# A helical minibinder against monothiol glutaredoxin-S15

The surface covered by this binder runs from a short loop onto an adjoining helix and across to a second helix, mixing hydrophobic and polar side chains. It belongs to mitochondrial monothiol glutaredoxin-S15 (isoform X2) from rosids, and the 73-residue binder met it with two helices.

Target sequence: MRYSTTVPSDPDTHEDFRPTNKLESSPLSLKDVVEQDVKENPVMIYMKGVPEFPQCGFSSLAVRVLKQYNVPLSARNILENPELKSAVKSFSNWPTFPQIFIKGEFIGGSDIILNMHQTGELKEKVKDIAANQEKSE

Starting binder: SPEELERERRRLLRAIEDNAATMNRIRRLIREAEREGGPRGAERARSLRVILRLMEEQRRRYVRALRAVIAAQ

Here is the predicted structure of the unmutated complex.
């Protein structure tokens, strides 16, 4: 019928660590998933919670700032997936969340995005994304 | 479950703390923009006040959610 991917790890793992992420697919690493995320989504945020209900004040700040621009915002909630959290940290070489990517480039967290907002740099960074959004209407 | 409610209460308290710290930082940036003055200082302050207002609205959402959790306990 369809592709069927066998998880390479032991399905009966007895790790009494944090319960977990043994359901993650082995043939595509989460590194590859993150690479695809940031390539395919012009504005991508990895955050605690979701944009509709952020689960920390720093993630809330980042979402509120980004929503001042007419751009598509894509998000993943790193609280749901510790392996995703680790993969994003390794990908960006940055230890904290939220993490914002624009046009494939790691920009930073909420403090950096707020500073760019007040200086006008964020508007310049996303202006071509906003123009495309208007054309697709 | 009682355990899920207690976890949610703690998460909401932490979110309120983080939100408050962020709002205080924004208030400081507004004061810096006001001290700068001129049209650019005024525009920066106005832009920051929009964000501050949205964070205040989020704080009220957290507080409402916290009250609901406490009432359910």

Every structure and outcome here was computed by a prediction model, with nothing measured in an assay. Substitutions always refer to the binder, and each mutant was built on and compared with the current lead, the best design up to that point.

## Around target R64

The R25K and Q58L changes together were predicted to hurt binding badly. Binder Q58 had hydrogen-bonded to target R64, which leucine cannot do, while binder R25 only grazed target D111 and N115. The mutant could not be placed reliably, and neither substitution could be singled out.

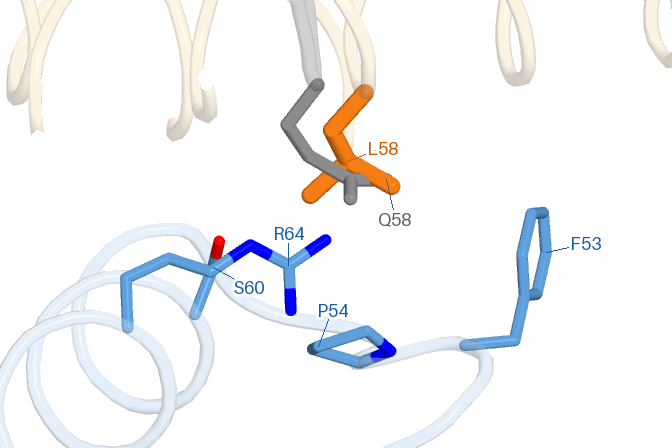
Q58L near target S60 and R64, with the old side chain gray, the new one orange and target residues blue. Throughout, dashed lines are the polar contacts of just the one model drawn; some don't hold up in repeat predictions, and the text doesn't count them.

The R61Q variant was predicted to gain affinity and became the current lead. The arginine had bonded to the target's E52 backbone and packed against its F53, but sat near the positive R64. Glutamine gave up those contacts, and binder Q58 gained a hydrogen bond to target S60. Relief of charge repulsion probably outweighed the losses.

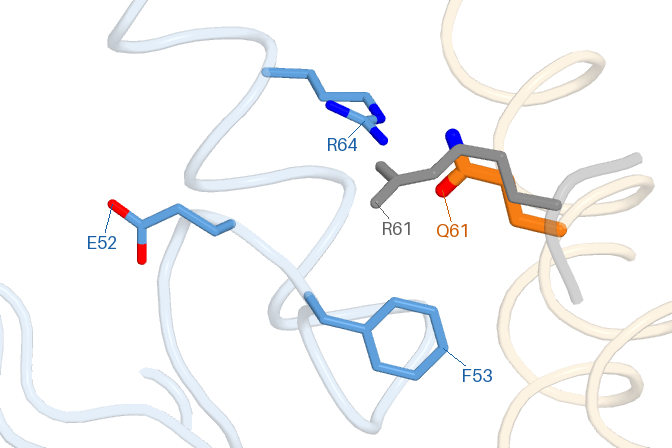
R61Q with target E52, F53 and R64.

## Target G57 and the Q118 edge

For N19L, the model expected binding to fall steeply. Like asparagine, leucine only brushed the target, but binder D18 slid from target G57 and F58 to C56, which binder A15 stopped touching. The greater bulk may have unsettled helix 1.

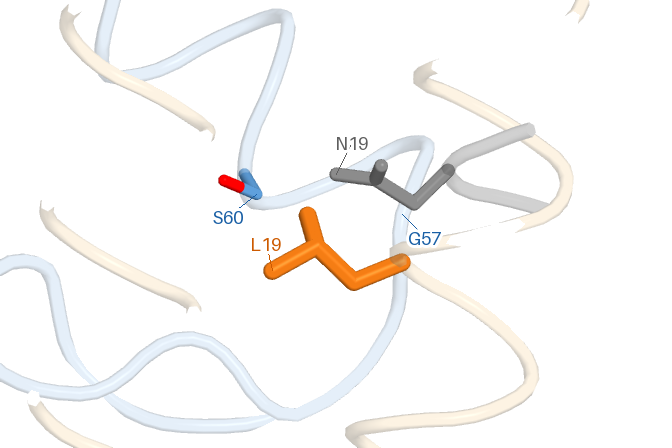
N19L with target G57 and S60.

With R44E and Q61N, the predicted verdict was severe impairment. Binder R44 had packed and hydrogen-bonded against target Q118, whereas binder Q61 scarcely reached target R64. A shorter, acidic residue at 44 might have lost that grip, but no dependable pose emerged to check.

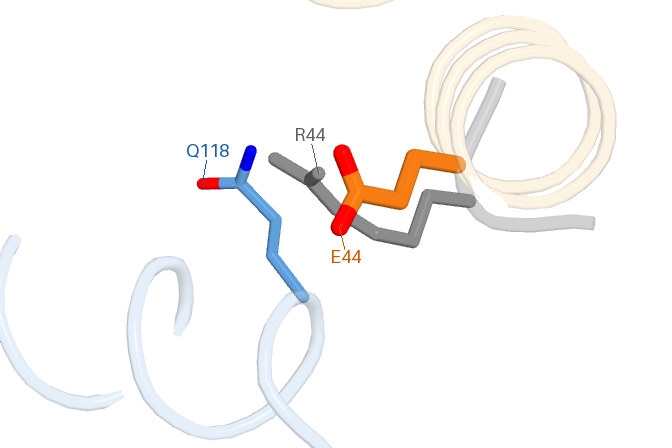
R44E with target Q118.

With N19Y and R44H, modelled binding was much poorer. Tyrosine added packing and hydrogen bonds across the target's P54 to S60 stretch, and histidine still reached target Q118. However, binder R11, A15 and D18 lost contacts with target Q55, C56 and G57, respectively. As with leucine, bulk at 19 may have displaced its neighbors.

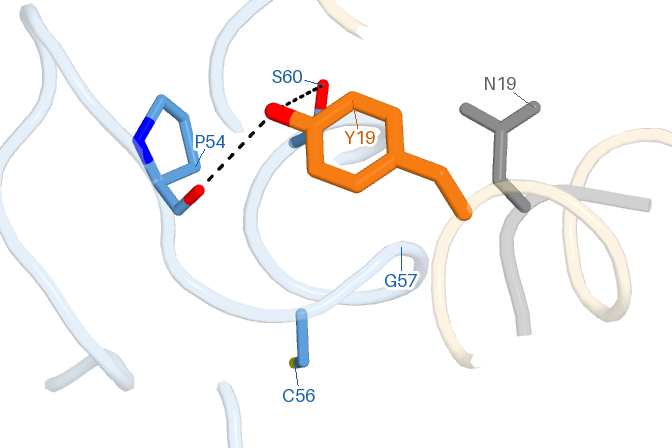
N19Y with target P54, C56, G57 and S60.

The D18E and S47T changes helped predicted binding, and both were carried forward. Glutamate kept aspartate's packing on target G57 and F58 and added a hydrogen bond to the G57 backbone, plausibly through its longer reach. Threonine, like serine, lay only lightly against target H117. The new bond was a tempting explanation, though neither substitution was tested alone.

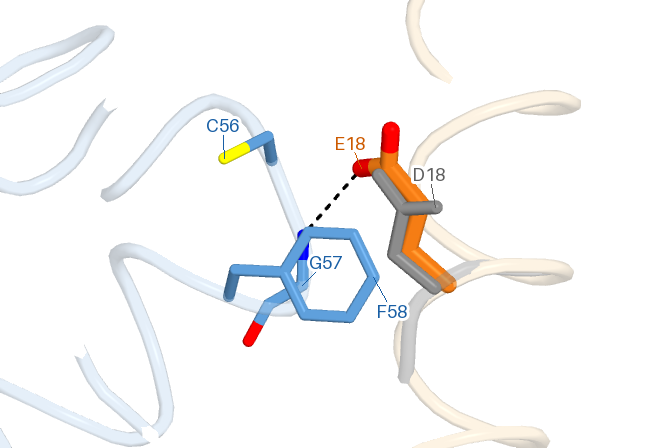
D18E with target C56, G57 and F58.

The R25H/T47I variant was expected to lose a great deal of affinity, and it had no trustworthy pose. Binder R25 had only skimmed target D111, as had binder T47 with target H117 and Q118, so the old contacts did not explain the drop.

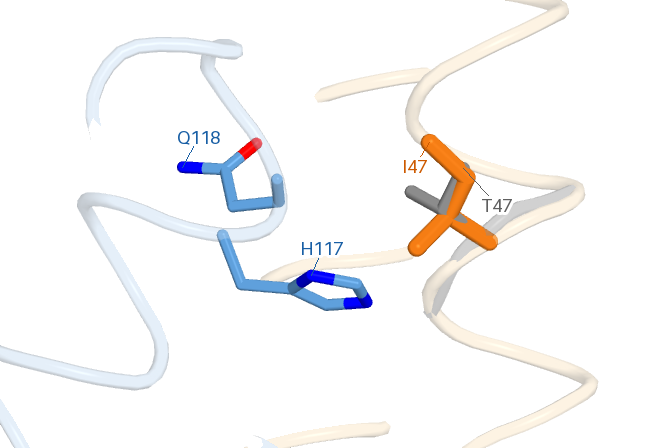
T47I laid onto the earlier design's pose, with target H117 and Q118.

## Along target Q55 to F58, and the flanks

For R11E with L48F, the model expected binding to fall sharply. Binder R11 had rested against target Q55 and L79, and binder L48 against target Q118. Either the charge reversal or the larger ring could have interfered, and the binder's placement was too uncertain to tell.

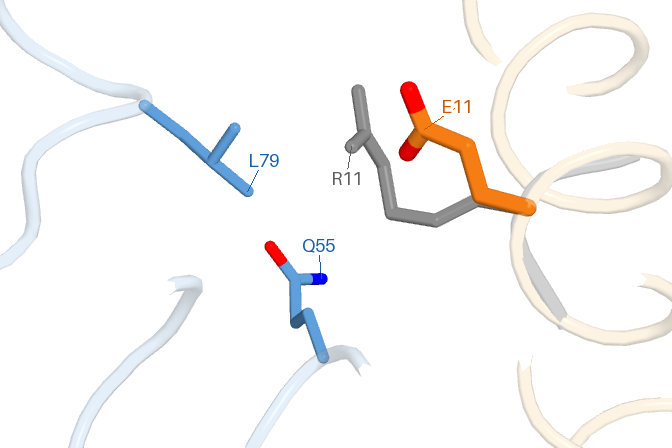
R11E laid onto the earlier design's pose, with target Q55 and L79.

For E18R with Q61L, the computed verdict was heavy impairment, again without a reliable pose. Arginine replaced the carboxylate that had bonded to the target's G57 backbone with a longer, positive group. Leucine replaced a glutamine that hardly touched the target, making position 18 the likelier suspect.

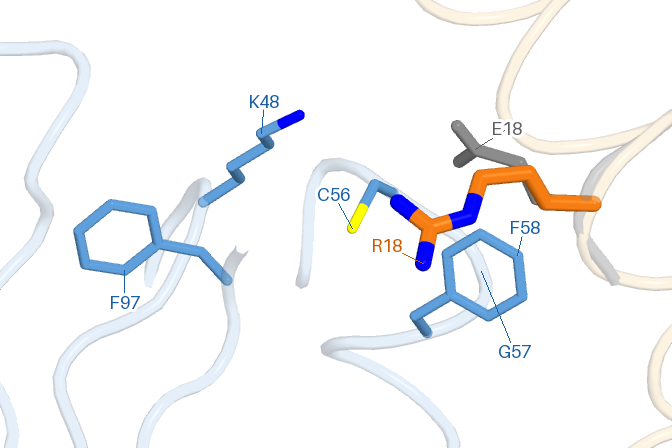
E18R laid onto the earlier design's pose, with target C56, G57 and F58.

With A15S and E18Y, binding was predicted to be far poorer. Serine traded alanine's packing on target C56 for a hydrogen bond to target Q55, and tyrosine lay on those same residues, without glutamate's bond to target G57. The pose shifted, pulling binder T22 off target F58 and binder L29 off target L114.

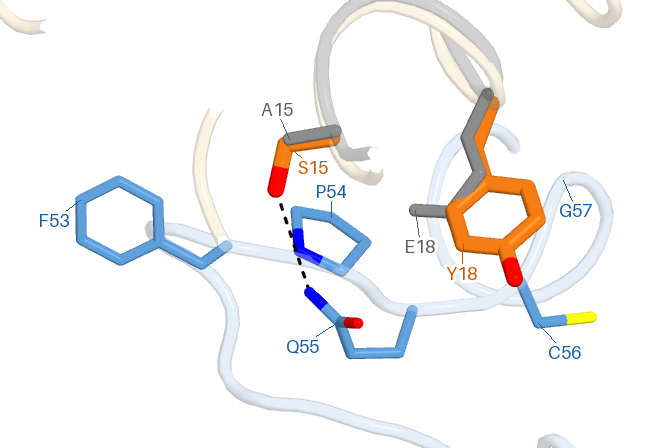
E18Y and A15S, with the old binder laid onto the new pose, near target Q55, C56 and G57.

The A15I and R44W changes hurt predicted binding greatly, leaving no credible pose. Alanine had fitted against target C56, where a branched side chain may have lacked room. Tryptophan might equally have failed to reproduce arginine's hydrogen bond to target Q118.

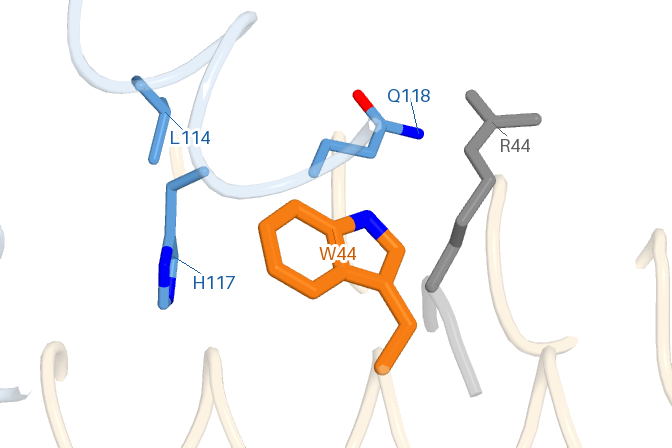
R44W with target L114, H117 and Q118.

The A21I/Y62W variant was predicted to gain affinity and took over as the current lead. Alanine had made no consistent contact, whereas isoleucine reached target F58. Tyrosine had packed on target F53 and bonded to the P54 and C56 backbone; tryptophan instead covered target C56, G57 and S60. Both could have buried more surface, but their contributions were not separated.

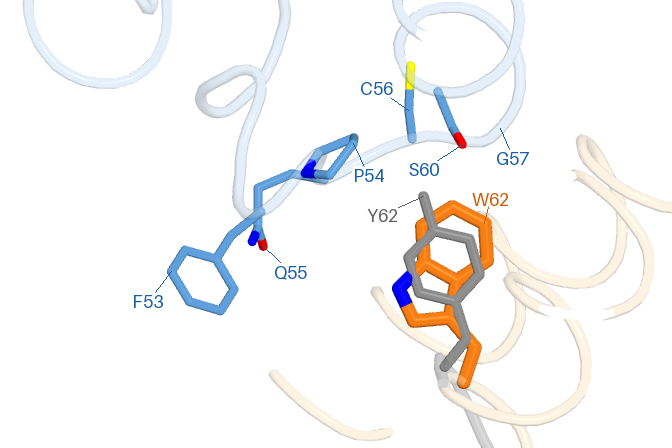
Y62W with target F53, P54, C56, G57 and S60.

## The face of helix 2 and its neighbors

For L48M with Q58I, the model expected binding to fall. Methionine extended leucine's contact with target Q118 to L114 and H117. Isoleucine, however, lost glutamine's hydrogen bonds to target S60 and R64 and most of its packing, which may have cost more.

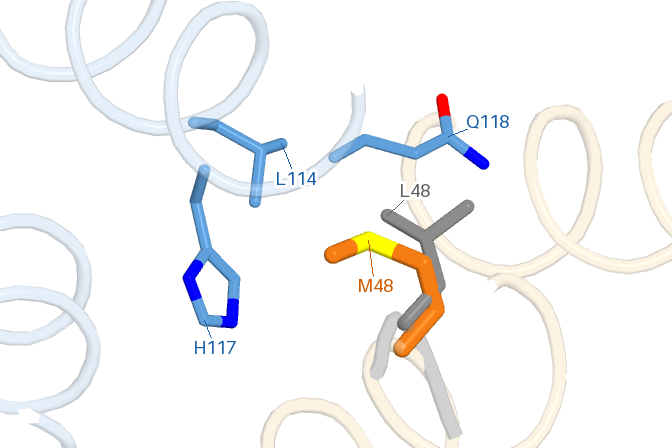
L48M with target L114, H117 and Q118.

With L29F and Q58R, the predicted verdict was strong impairment. Phenylalanine kept leucine's contact with target L114 and added Q118. Arginine left target S60 and R64 for the E52 backbone and P54, perhaps repelled by R64. Like the earlier replacements at binder position 58, it did not preserve glutamine's bonding.

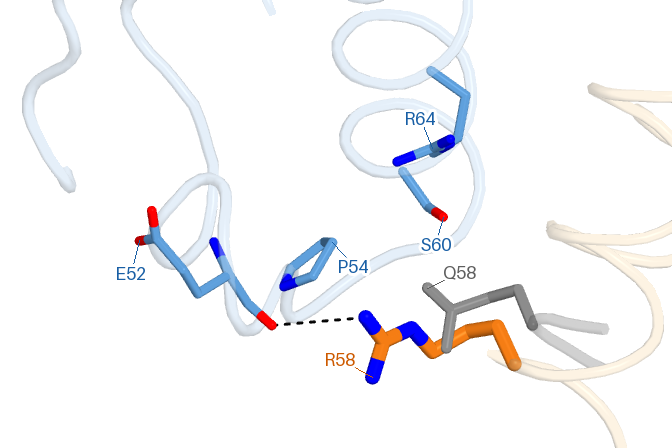
Q58R with target E52, P54, S60 and R64.

With E18I and L54E, expected binding was much poorer. Isoleucine could not keep the hydrogen bond to target G57 and moved to Q55 and C56. The new glutamate bonded to target Q68, giving up leucine's packing on R64. As the pose shifted, binder I21 and T22 left target F58, and binder I26 left target L114.

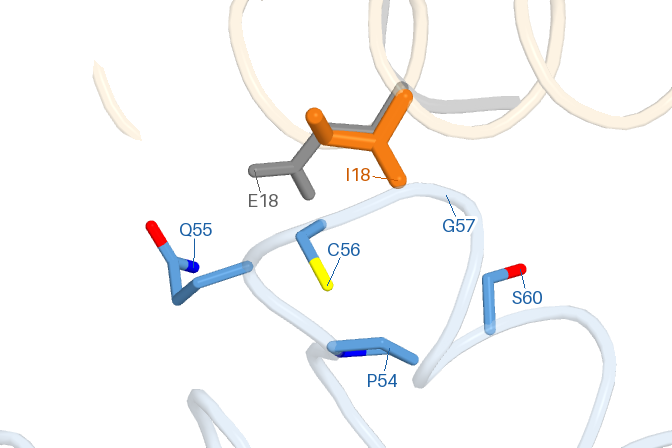
E18I, with the old binder laid onto the new pose, near target Q55, C56 and G57.

The L54Q and M55T changes were predicted to hurt binding. Glutamine still packed on target R64, but threonine lost methionine's contact with target S60 and L61, probably because it was too short. Binder I26 also came away from target L114.

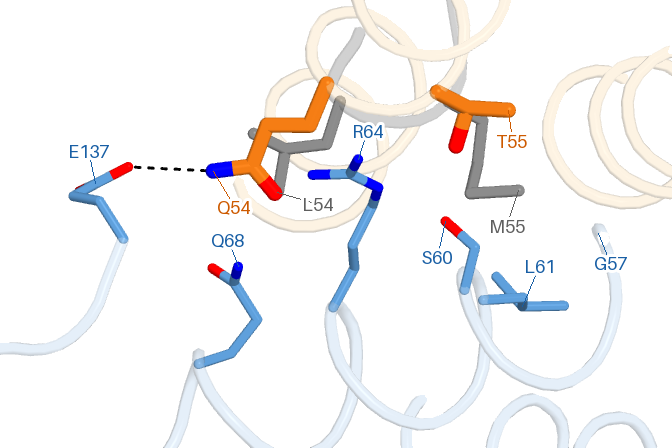
L54Q and M55T with target S60, L61, R64 and Q68.

## The interface as a whole

The best design overall carried R61Q, D18E, S47T, A21I and Y62W. It was predicted to bind far better than the start, with a confidently modelled interface.

Final binder: SPEELERERRRLLRAIEENAITMNRIRRLIREAEREGGPRGAERARTLRVILRLMEEQRRQWVRALRAVIAAQ

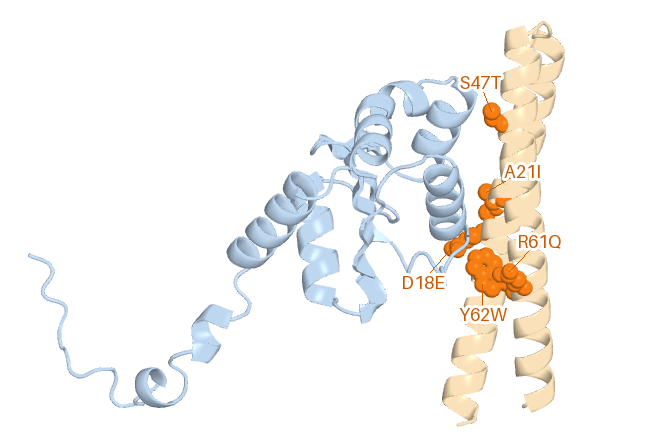
The final complex, with the target pale blue, the binder pale orange and side chains that differ from the start as orange spheres.

Most substitutions came in pairs, so these preferences are largely inferred. Around target C56 to F58, the predictions favor a small binder A15, an E18 that reaches the G57 backbone, I21 and T22 against F58, and a broad W62 ring. Near target S60 and R64, they favor a hydrogen-bonding glutamine at binder position 58 and a neutral one at 61.

Nonpolar packing fills out the modelled interface: binder M55 on target L61, I51 on target V65, L54 along target R64, and I26 and L29 on target L114. At the edges, binder R11 rests on target Q55, R25 forms a salt bridge with target D111, T47 meets target H117, and R44 and L48 hold target Q118.

The predictions argue against positive charge beside target R64, bulk at binder position 19, a short side chain at 55, and new contacts gained at the cost of shifting helix 1.